Client: A phenylalanine sits on a helix at this site on TusB, a sulfurtransferase complex subunit from Gammaproteobacteria. What suits a nanobody binding around it?

Target: MSTLHIINQSPFGSTSLEQCLSVCLDGDSILFTQDGVLVLQNQAALAALKVDYYVLTEDAQARGLEQALSKSEAKAAGYDDFVMLVCSHKNSVTWS

Starting nanobody: QVQLQESGGGLVQPGGSLRLSCAASGDGFEKFVVGWYRQAPGHQRELVAVKFLSGSTKYTESVKGRFTISRDNARKMVYLQMNSLKPEDTAVYYCNALDIYYGGYYTDVTHYWGQGTQVTVSS

Predicted structure:
């Protein structure tokens, strides 16, 4: 059983990621969307991630974060990848 | 909101074929990603096939080359053509519509499910 956690809030202005990490289980994944992609600018937040994490490519591009994404350990996800993440996890939870 | 109803299941011998149909009603069908899942007794529901809005498709490995997903937006139909059926394909098959693209924002992820149709592959 696995949960896809979708974080659409910036780590600079929200505790959504901290709340998510407090309940994350082995086998869960995190997908950063919208302002959540700003996690790429927060090295402390990135270092705390102990599960597979993805960044939606379109949202990173919209915020000028293409290079940050390419240099990170995050897995890039397009819209079809987002669909497959949803389909491959038992549940999806959006933290907003 | 969309409502889904599957049909076309039944009993078939190994090597046979079935075509599943899924009729959608309600608004927004053309905007949803469509797919087929299956659930065998004692197992979790698994993805069988997905058709992306781009028109591309993806299949679970065990059905690749044997199953084909298609859709007809004008008739609000989703299909699964199942060829070369094997006993391990025996399951309840569910049509799925997935709303994860909404007006340029996708803060919500919603699955819509049918009631399922039984496929039994047995001699």
């Amino acid at each position: 059983m696995s949960t896809l956690h979708i974080i659409n809030q910036s780590p600079f202005g929200s505790t959504s990621l901290e709340q998510c990490l407090s309940v994350c289980l082995d086998g869960d994944s995190i997908l950063f969307t919208q302002d959540g992609v700003l996690v790429l600018q927060n090295q402390a937040a990135l270092a705390a991630l102990k599960v597979d994490y993805y960044v939606l490519t379109e949202d990173a591009q919209a915020r000028g974060l293409e290079q940050a994404l390419s240099k990170s350990e995050a897995k890039a996800a397009g819209y079809d990848d987002f669909v497959m993440l949803v389909c491959s996890h038992k549940n999806s939870v959006t933290w907003s | 909101q969309v409502q889904l109803q599957e049909s076309g299941g039944g009993l078939v011998q190994p090597g046979g074929s079935l075509r599943l149909s899924c009729a959608a009603s309600g608004d927004g069908f053309e905007k949803f990603v469509v797919g087929w899942y299956r659930q065998a007794p004692g197992h979790q529901r698994e993805l069988v096939a997905v058709k992306f809005l781009s028109g591309s498709t993806k299949y679970t490995e065990s059905v690749k080359g044997r199953f084909t997903i298609s859709r007809d937006n004008a008739r609000k139909m989703v299909y699964l053509q199942m060829n070369s059926l094997k006993p391990e394909d025996t399951a309840v098959y569910y049509c799925n519509a997935l709303d994860i693209y909404y007006g340029g924002y996708y803060t919500d992820v919603t699955h819509y499910w049918g009631q399922g149709t039984q496929v039994t592959v047995s001699s």

Consultant: That is F82, near the target's V83, M84 and V86. Structures and binding outcomes here all come from computation, not measurement. Numbering is sequential along each chain, not an antibody scheme.

Client: Substitutions are always in the nanobody, and the residues they contact are the target's. What about I100T, T107L and H111W in CDR3? I100 packs against F82 and V83, T107's backbone hydrogen-bonds to T94, and H111 grazes V86.

Consultant: This variant is expected to be a weaker binder than the start. T100 bonds to Y79 and W111 packs against V86 and C87, but that may not repay losing the V83 contact and T94 bond.

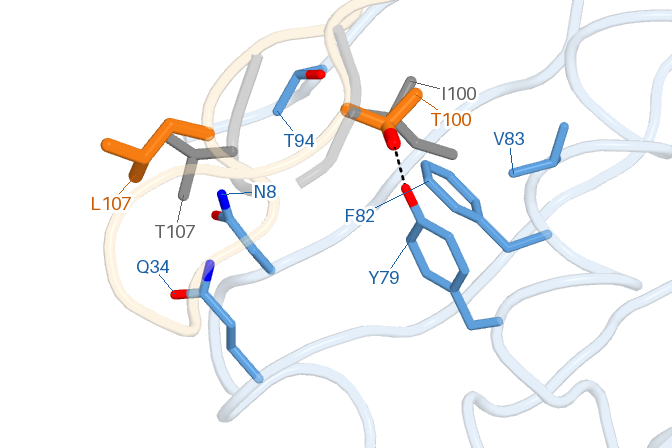
T107L and I100T near F82, V83 and T94, with old side chains gray, new ones orange and target residues blue. These views use one predicted model apiece and draw its polar contacts as dashes; only those that persist from model to model count as bonds in the text.

Client: And F52H and S54Y in CDR2, with Y106W? F52 covers D80, V83 and M84, S54 brushes D80, and Y106 meets F82.

Consultant: A much weaker binder is expected. No reliable pose emerges, so contacts cannot explain it.

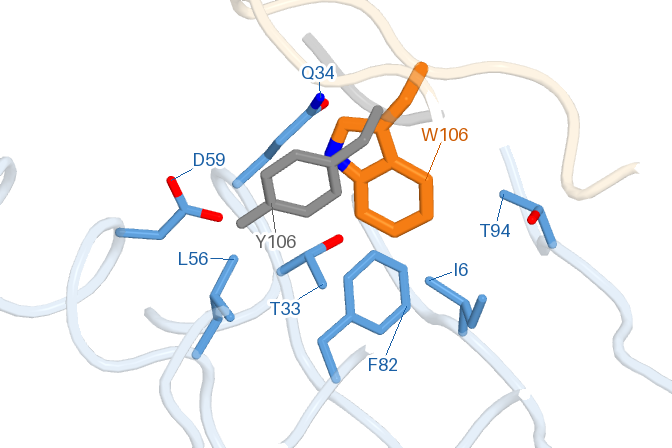
Y106W beside the target's Q34 and F82.

Client: What of K58E with T107V? K58 rests on M84, and T107 has its T94 bond.

Consultant: Predicted binding is about unchanged, so the start stays. E58 still meets M84, while V107 trades the bond for nonpolar contact with I6 and F82, perhaps an even exchange.

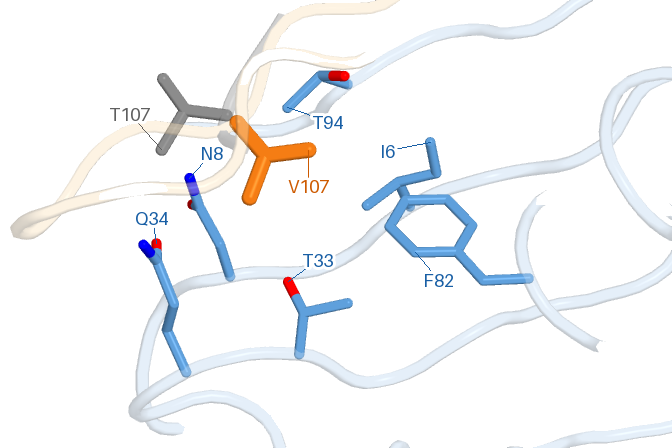
T107V near I6, F82 and T94.

Client: Suppose that pair comes with Y105G? Y105 only skims Q34.

Consultant: Now the design is expected to be a stronger binder, and becomes the current lead. G105's backbone bonds to N8, and V107 both touches I6 and bonds to T94. Since the pair alone is neutral, glycine makes the difference here, probably by letting the loop settle.

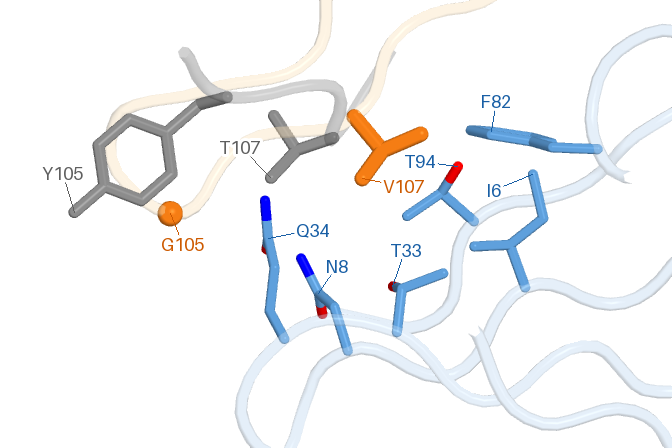
T107V and Y105G near I6, N8 and T94.

Client: How about K31D in CDR1, with V109I? K31 has no lasting contact; V109 lies against V86 and S92.

Consultant: Both join the current lead, as a stronger binder is expected. D31 stays off the target, I109 keeps V86 but not S92, and the nanobody's S54 gains a bond to D80. The contacts do not show which substitution helps.

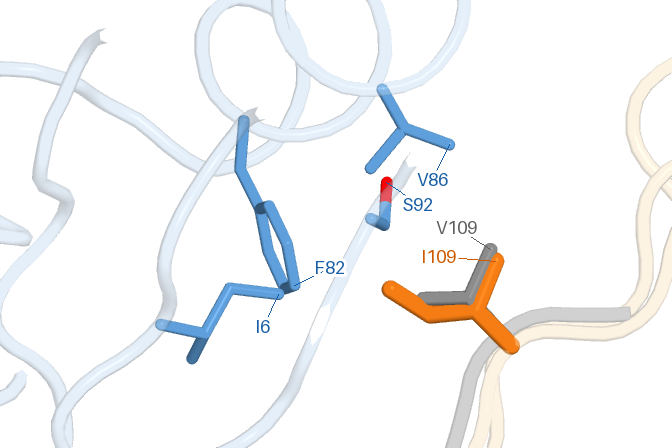
V109I near V86 and S92.

Client: Take V33I, F52T and Y102F. V33 touches V83, and F52 spans D80, V83 and M84. Y102 nestles among T33, Q34, L56 and F82, hydrogen-bonding to D59.

Consultant: That is expected to be a much weaker binder. I33 keeps V83, but T52 loses M84, and F102, lacking the hydroxyl for D59, sits against Y79 and F82. Either loss could matter.

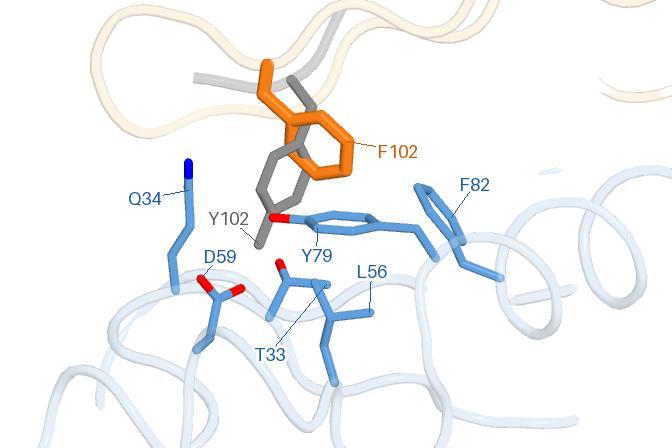
Y102F near D59, Y79 and F82.

Client: And L98P, I100F and V107A? The old residues touch V86, F82 and V83, and I6 and T94, respectively.

Consultant: Expect a much weaker binder, with no dependable pose. Proline might distort the base of CDR3, but that is conjecture.

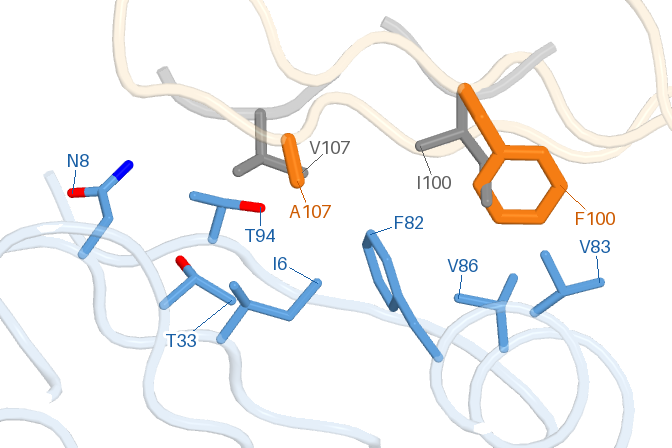
I100F and V107A near I6, F82 and V83.

Client: What if Y102F comes with Y106D? Y102 holds D59 and its neighbors, while Y106's backbone bonds to Q34.

Consultant: The expectation is a weaker binder. D106 bonds to S96 instead, and F102 again shifts toward Y79, suggesting that the hydroxyl helps seat the ring.

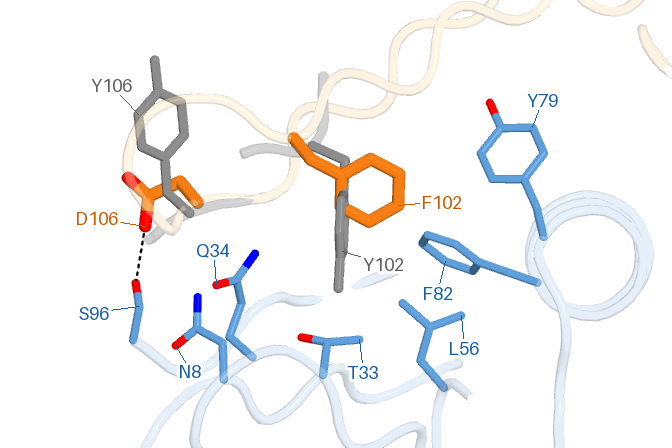
Y102F and Y106D near Y79, F82 and S96.

Client: Consider Y102M, G105N and V107Y. Y102 occupies its niche by D59, G105 bonds to N8, and V107 meets I6 and T94.

Consultant: This too is expected to be a weaker binder. N105 keeps the N8 bond, and M102 touches only Q34. Y107 takes over T33, L56, F82 and the D59 bond, so the niche seems to suit tyrosine, but position 107 gives up its own contacts.

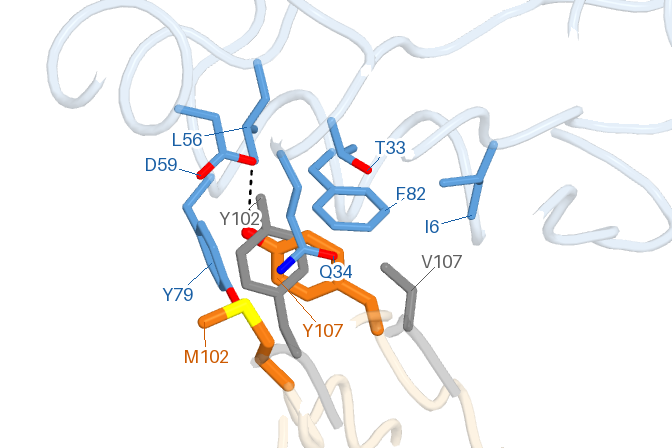
V107Y and Y102M near L56, D59 and F82.

Client: What about L98E, I100L and I109R? L98 and I109 lean on V86, and I100 on F82 and V83.

Consultant: A much weaker binder is expected, and its placement is uncertain. Two charges facing a nonpolar patch plausibly cost too much in lost hydration.

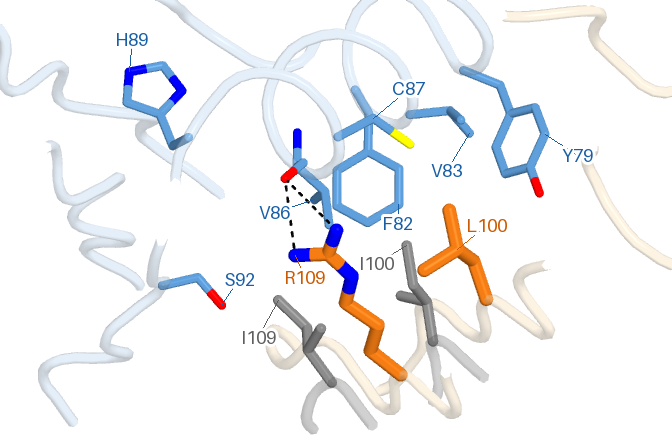
I109R and I100L near F82, V83 and V86.

Client: And S56G, Y101L, G103D and G104P? S56 brushes D80 and G103 brushes Q34; the others have no stable contact.

Consultant: Together they give what is expected to be a stronger binder, now the current lead. The backbones of D103 and G105 bond to Q34, which P104 grazes, and I109 reaches F82. G56 and L101 stay clear, and the N8 bond and I100's V83 contact go. Replacing two glycines may stiffen the loop usefully, though no substitution is isolated.

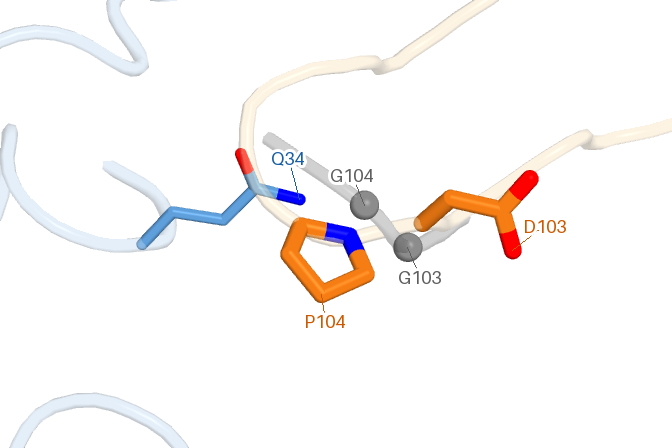
G103D and G104P beside Q34.

Client: How do I100R, Y102S and V107P fare? I100 touches F82, Y102 fills its niche, and V107 meets I6 and T94.

Consultant: They are expected to make a much weaker binder. R100 and S102 hold nothing steadily, and both backbone bonds to Q34 vanish. P107 keeps I6 but not T94, perhaps because proline has no backbone NH.

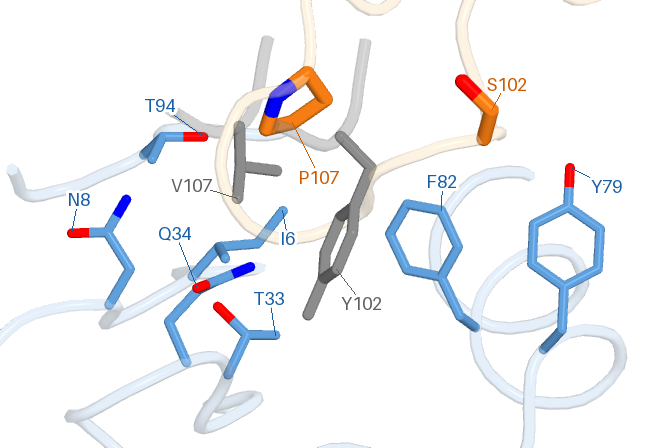
V107P and Y102S near I6, Q34 and T94.

Client: Try L98I, Y102N, D103K and V107L. The old partners are V86, the D59 niche, Q34, and I6 with T94, respectively.

Consultant: Again, a much weaker binder is expected. K103 keeps the backbone bond, L107 touches I6 and F82, and I98 only skims V86 and C87. N102 bonds to Q34 and Y79, probably a poor exchange for the ring's packing.

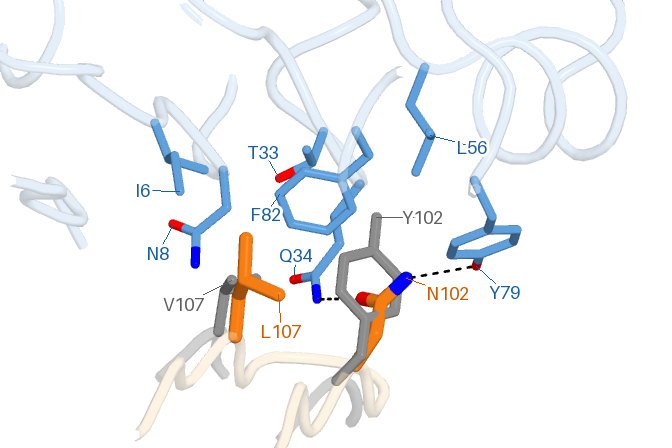
V107L and Y102N near Q34, Y79 and F82.

Client: What of L98F, Y102V, G105T and H111Y? L98 presses on V86 and H111 grazes it; Y102 is in its niche, and G105 bonds to Q34.

Consultant: The variant is expected to be a much weaker binder. F98 spreads over V83, V86 and C87, and Y111 packs against V86 and bonds to S92. Yet V102 and T105 hardly reach Q34, so extra helix contact apparently cannot replace the loop's grip.

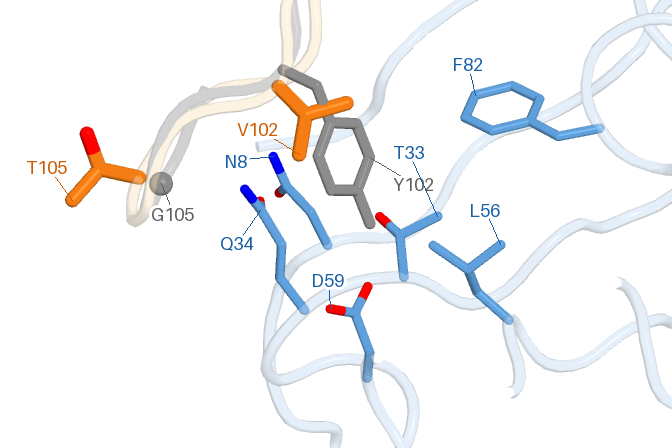
Y102V and G105T near N8, Q34 and D59.

Client: And F52N, Y102D and G105W? F52 covers D80, V83 and M84, Y102 bonds to D59, and G105 to Q34.

Consultant: Here the expectation is a much weaker binder. N52 loses M84, W105 bonds to N8 instead, and D102 only bonds to Q34. Two rings lose their packing, and D59 may repel the new aspartate.

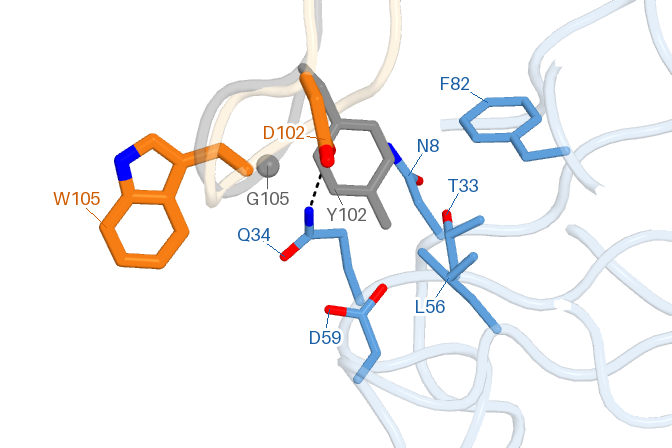
Y102D and G105W near N8, Q34 and D59.

Client: Suppose Y102W comes with V107L? Y102 has its niche and D59 bond, and V107 has I6 and T94.

Consultant: It is expected to be a weaker binder. W102 keeps T33, L56 and F82, and L107 meets I6 and F82, but the D59 and T94 bonds disappear. Packing alone seems insufficient.

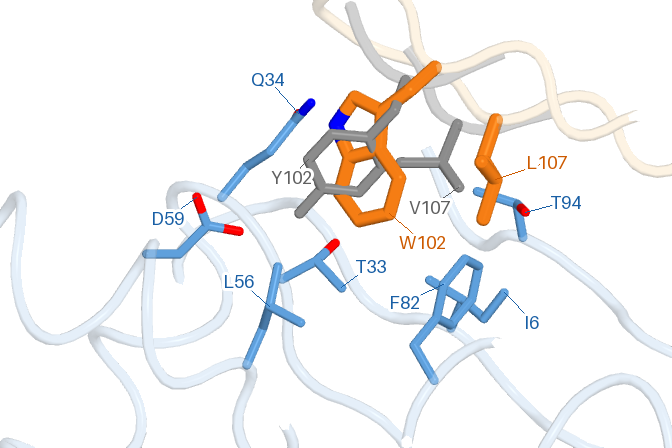
Y102W and V107L near L56, D59 and F82.

Client: How about L98F, Y102L and G105I, which replace contacts with V86, the D59 niche and Q34?

Consultant: Expect a much weaker binder. F98 touches V86 and C87, and I105 touches Q34, but L102 holds nothing. Both backbone bonds to Q34 and V107's I6 contact go, suggesting a displaced loop.

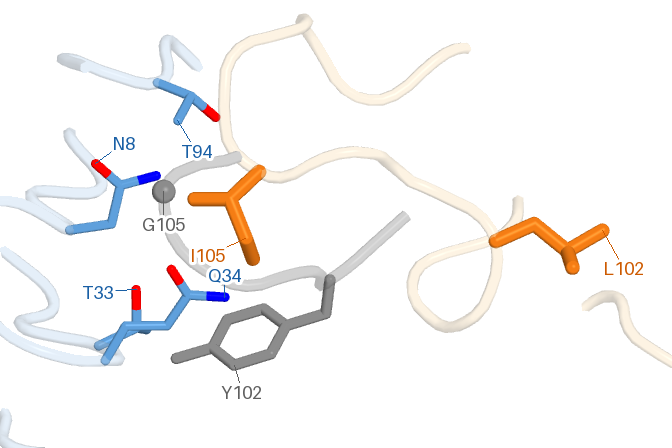
G105I and Y102L near N8 and Q34, with the old binder overlaid on the new pose.

Client: And F32H, D99L and V107I? F32 and D99 have no persistent contact; V107 meets I6 and T94.

Consultant: This variant is expected to be a stronger binder, so all three are kept. H32 and L99 stay off the target, while I107 exchanges I6 and T94 for Q34. The contacts do not explain the gain.

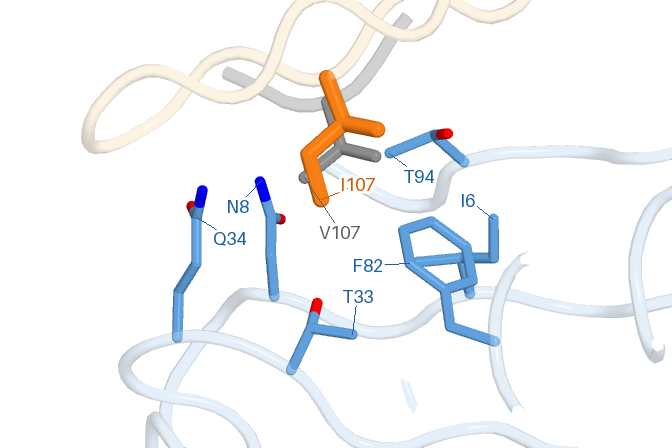
V107I near I6, Q34 and T94.

Client: Which design is best overall?

Consultant: That one, expected to be a much stronger binder than the start, with a confidently modelled interface. It carries K31D, F32H, S56G, K58E, D99L, Y101L, G103D, G104P, Y105G, T107I and V109I.

Final nanobody: QVQLQESGGGLVQPGGSLRLSCAASGDGFEDHVVGWYRQAPGHQRELVAVKFLSGGTEYTESVKGRFTISRDNARKMVYLQMNSLKPEDTAVYYCNALLILYDPGYIDITHYWGQGTQVTVSS

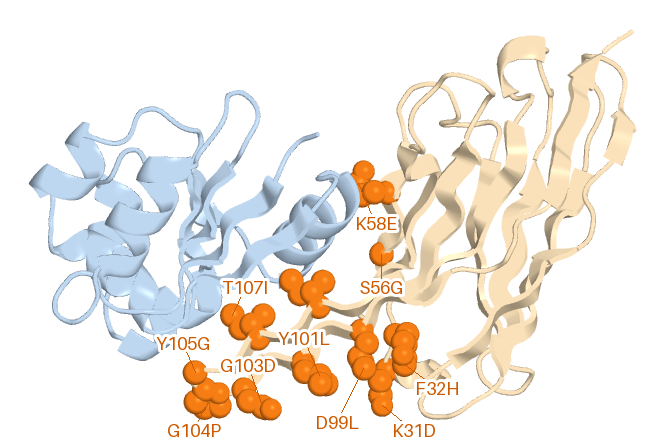
The final complex, with target pale blue, nanobody pale orange and side chains that differ from the start as orange spheres.

Client: So what does this target want?

Consultant: The predictions favor nonpolar side chains over the helical patch from F82 to C87: the nanobody's V33, L47, F52, L98, I100 and I109, with S54 bonding to D80 alongside. They favor tyrosine at 102, its ring among the target's T33, Q34, L56 and F82 and its hydroxyl on D59. Q34 suits backbone bonds from positions 103 and 105, with glycine at 105 and a compact branched residue, valine or isoleucine, at 107.

They disfavor replacing Y102, polar residues at 52, charges at 98, 100 or 109, and bulk at 105. Those substitutions always come with others, so their individual costs remain inferences.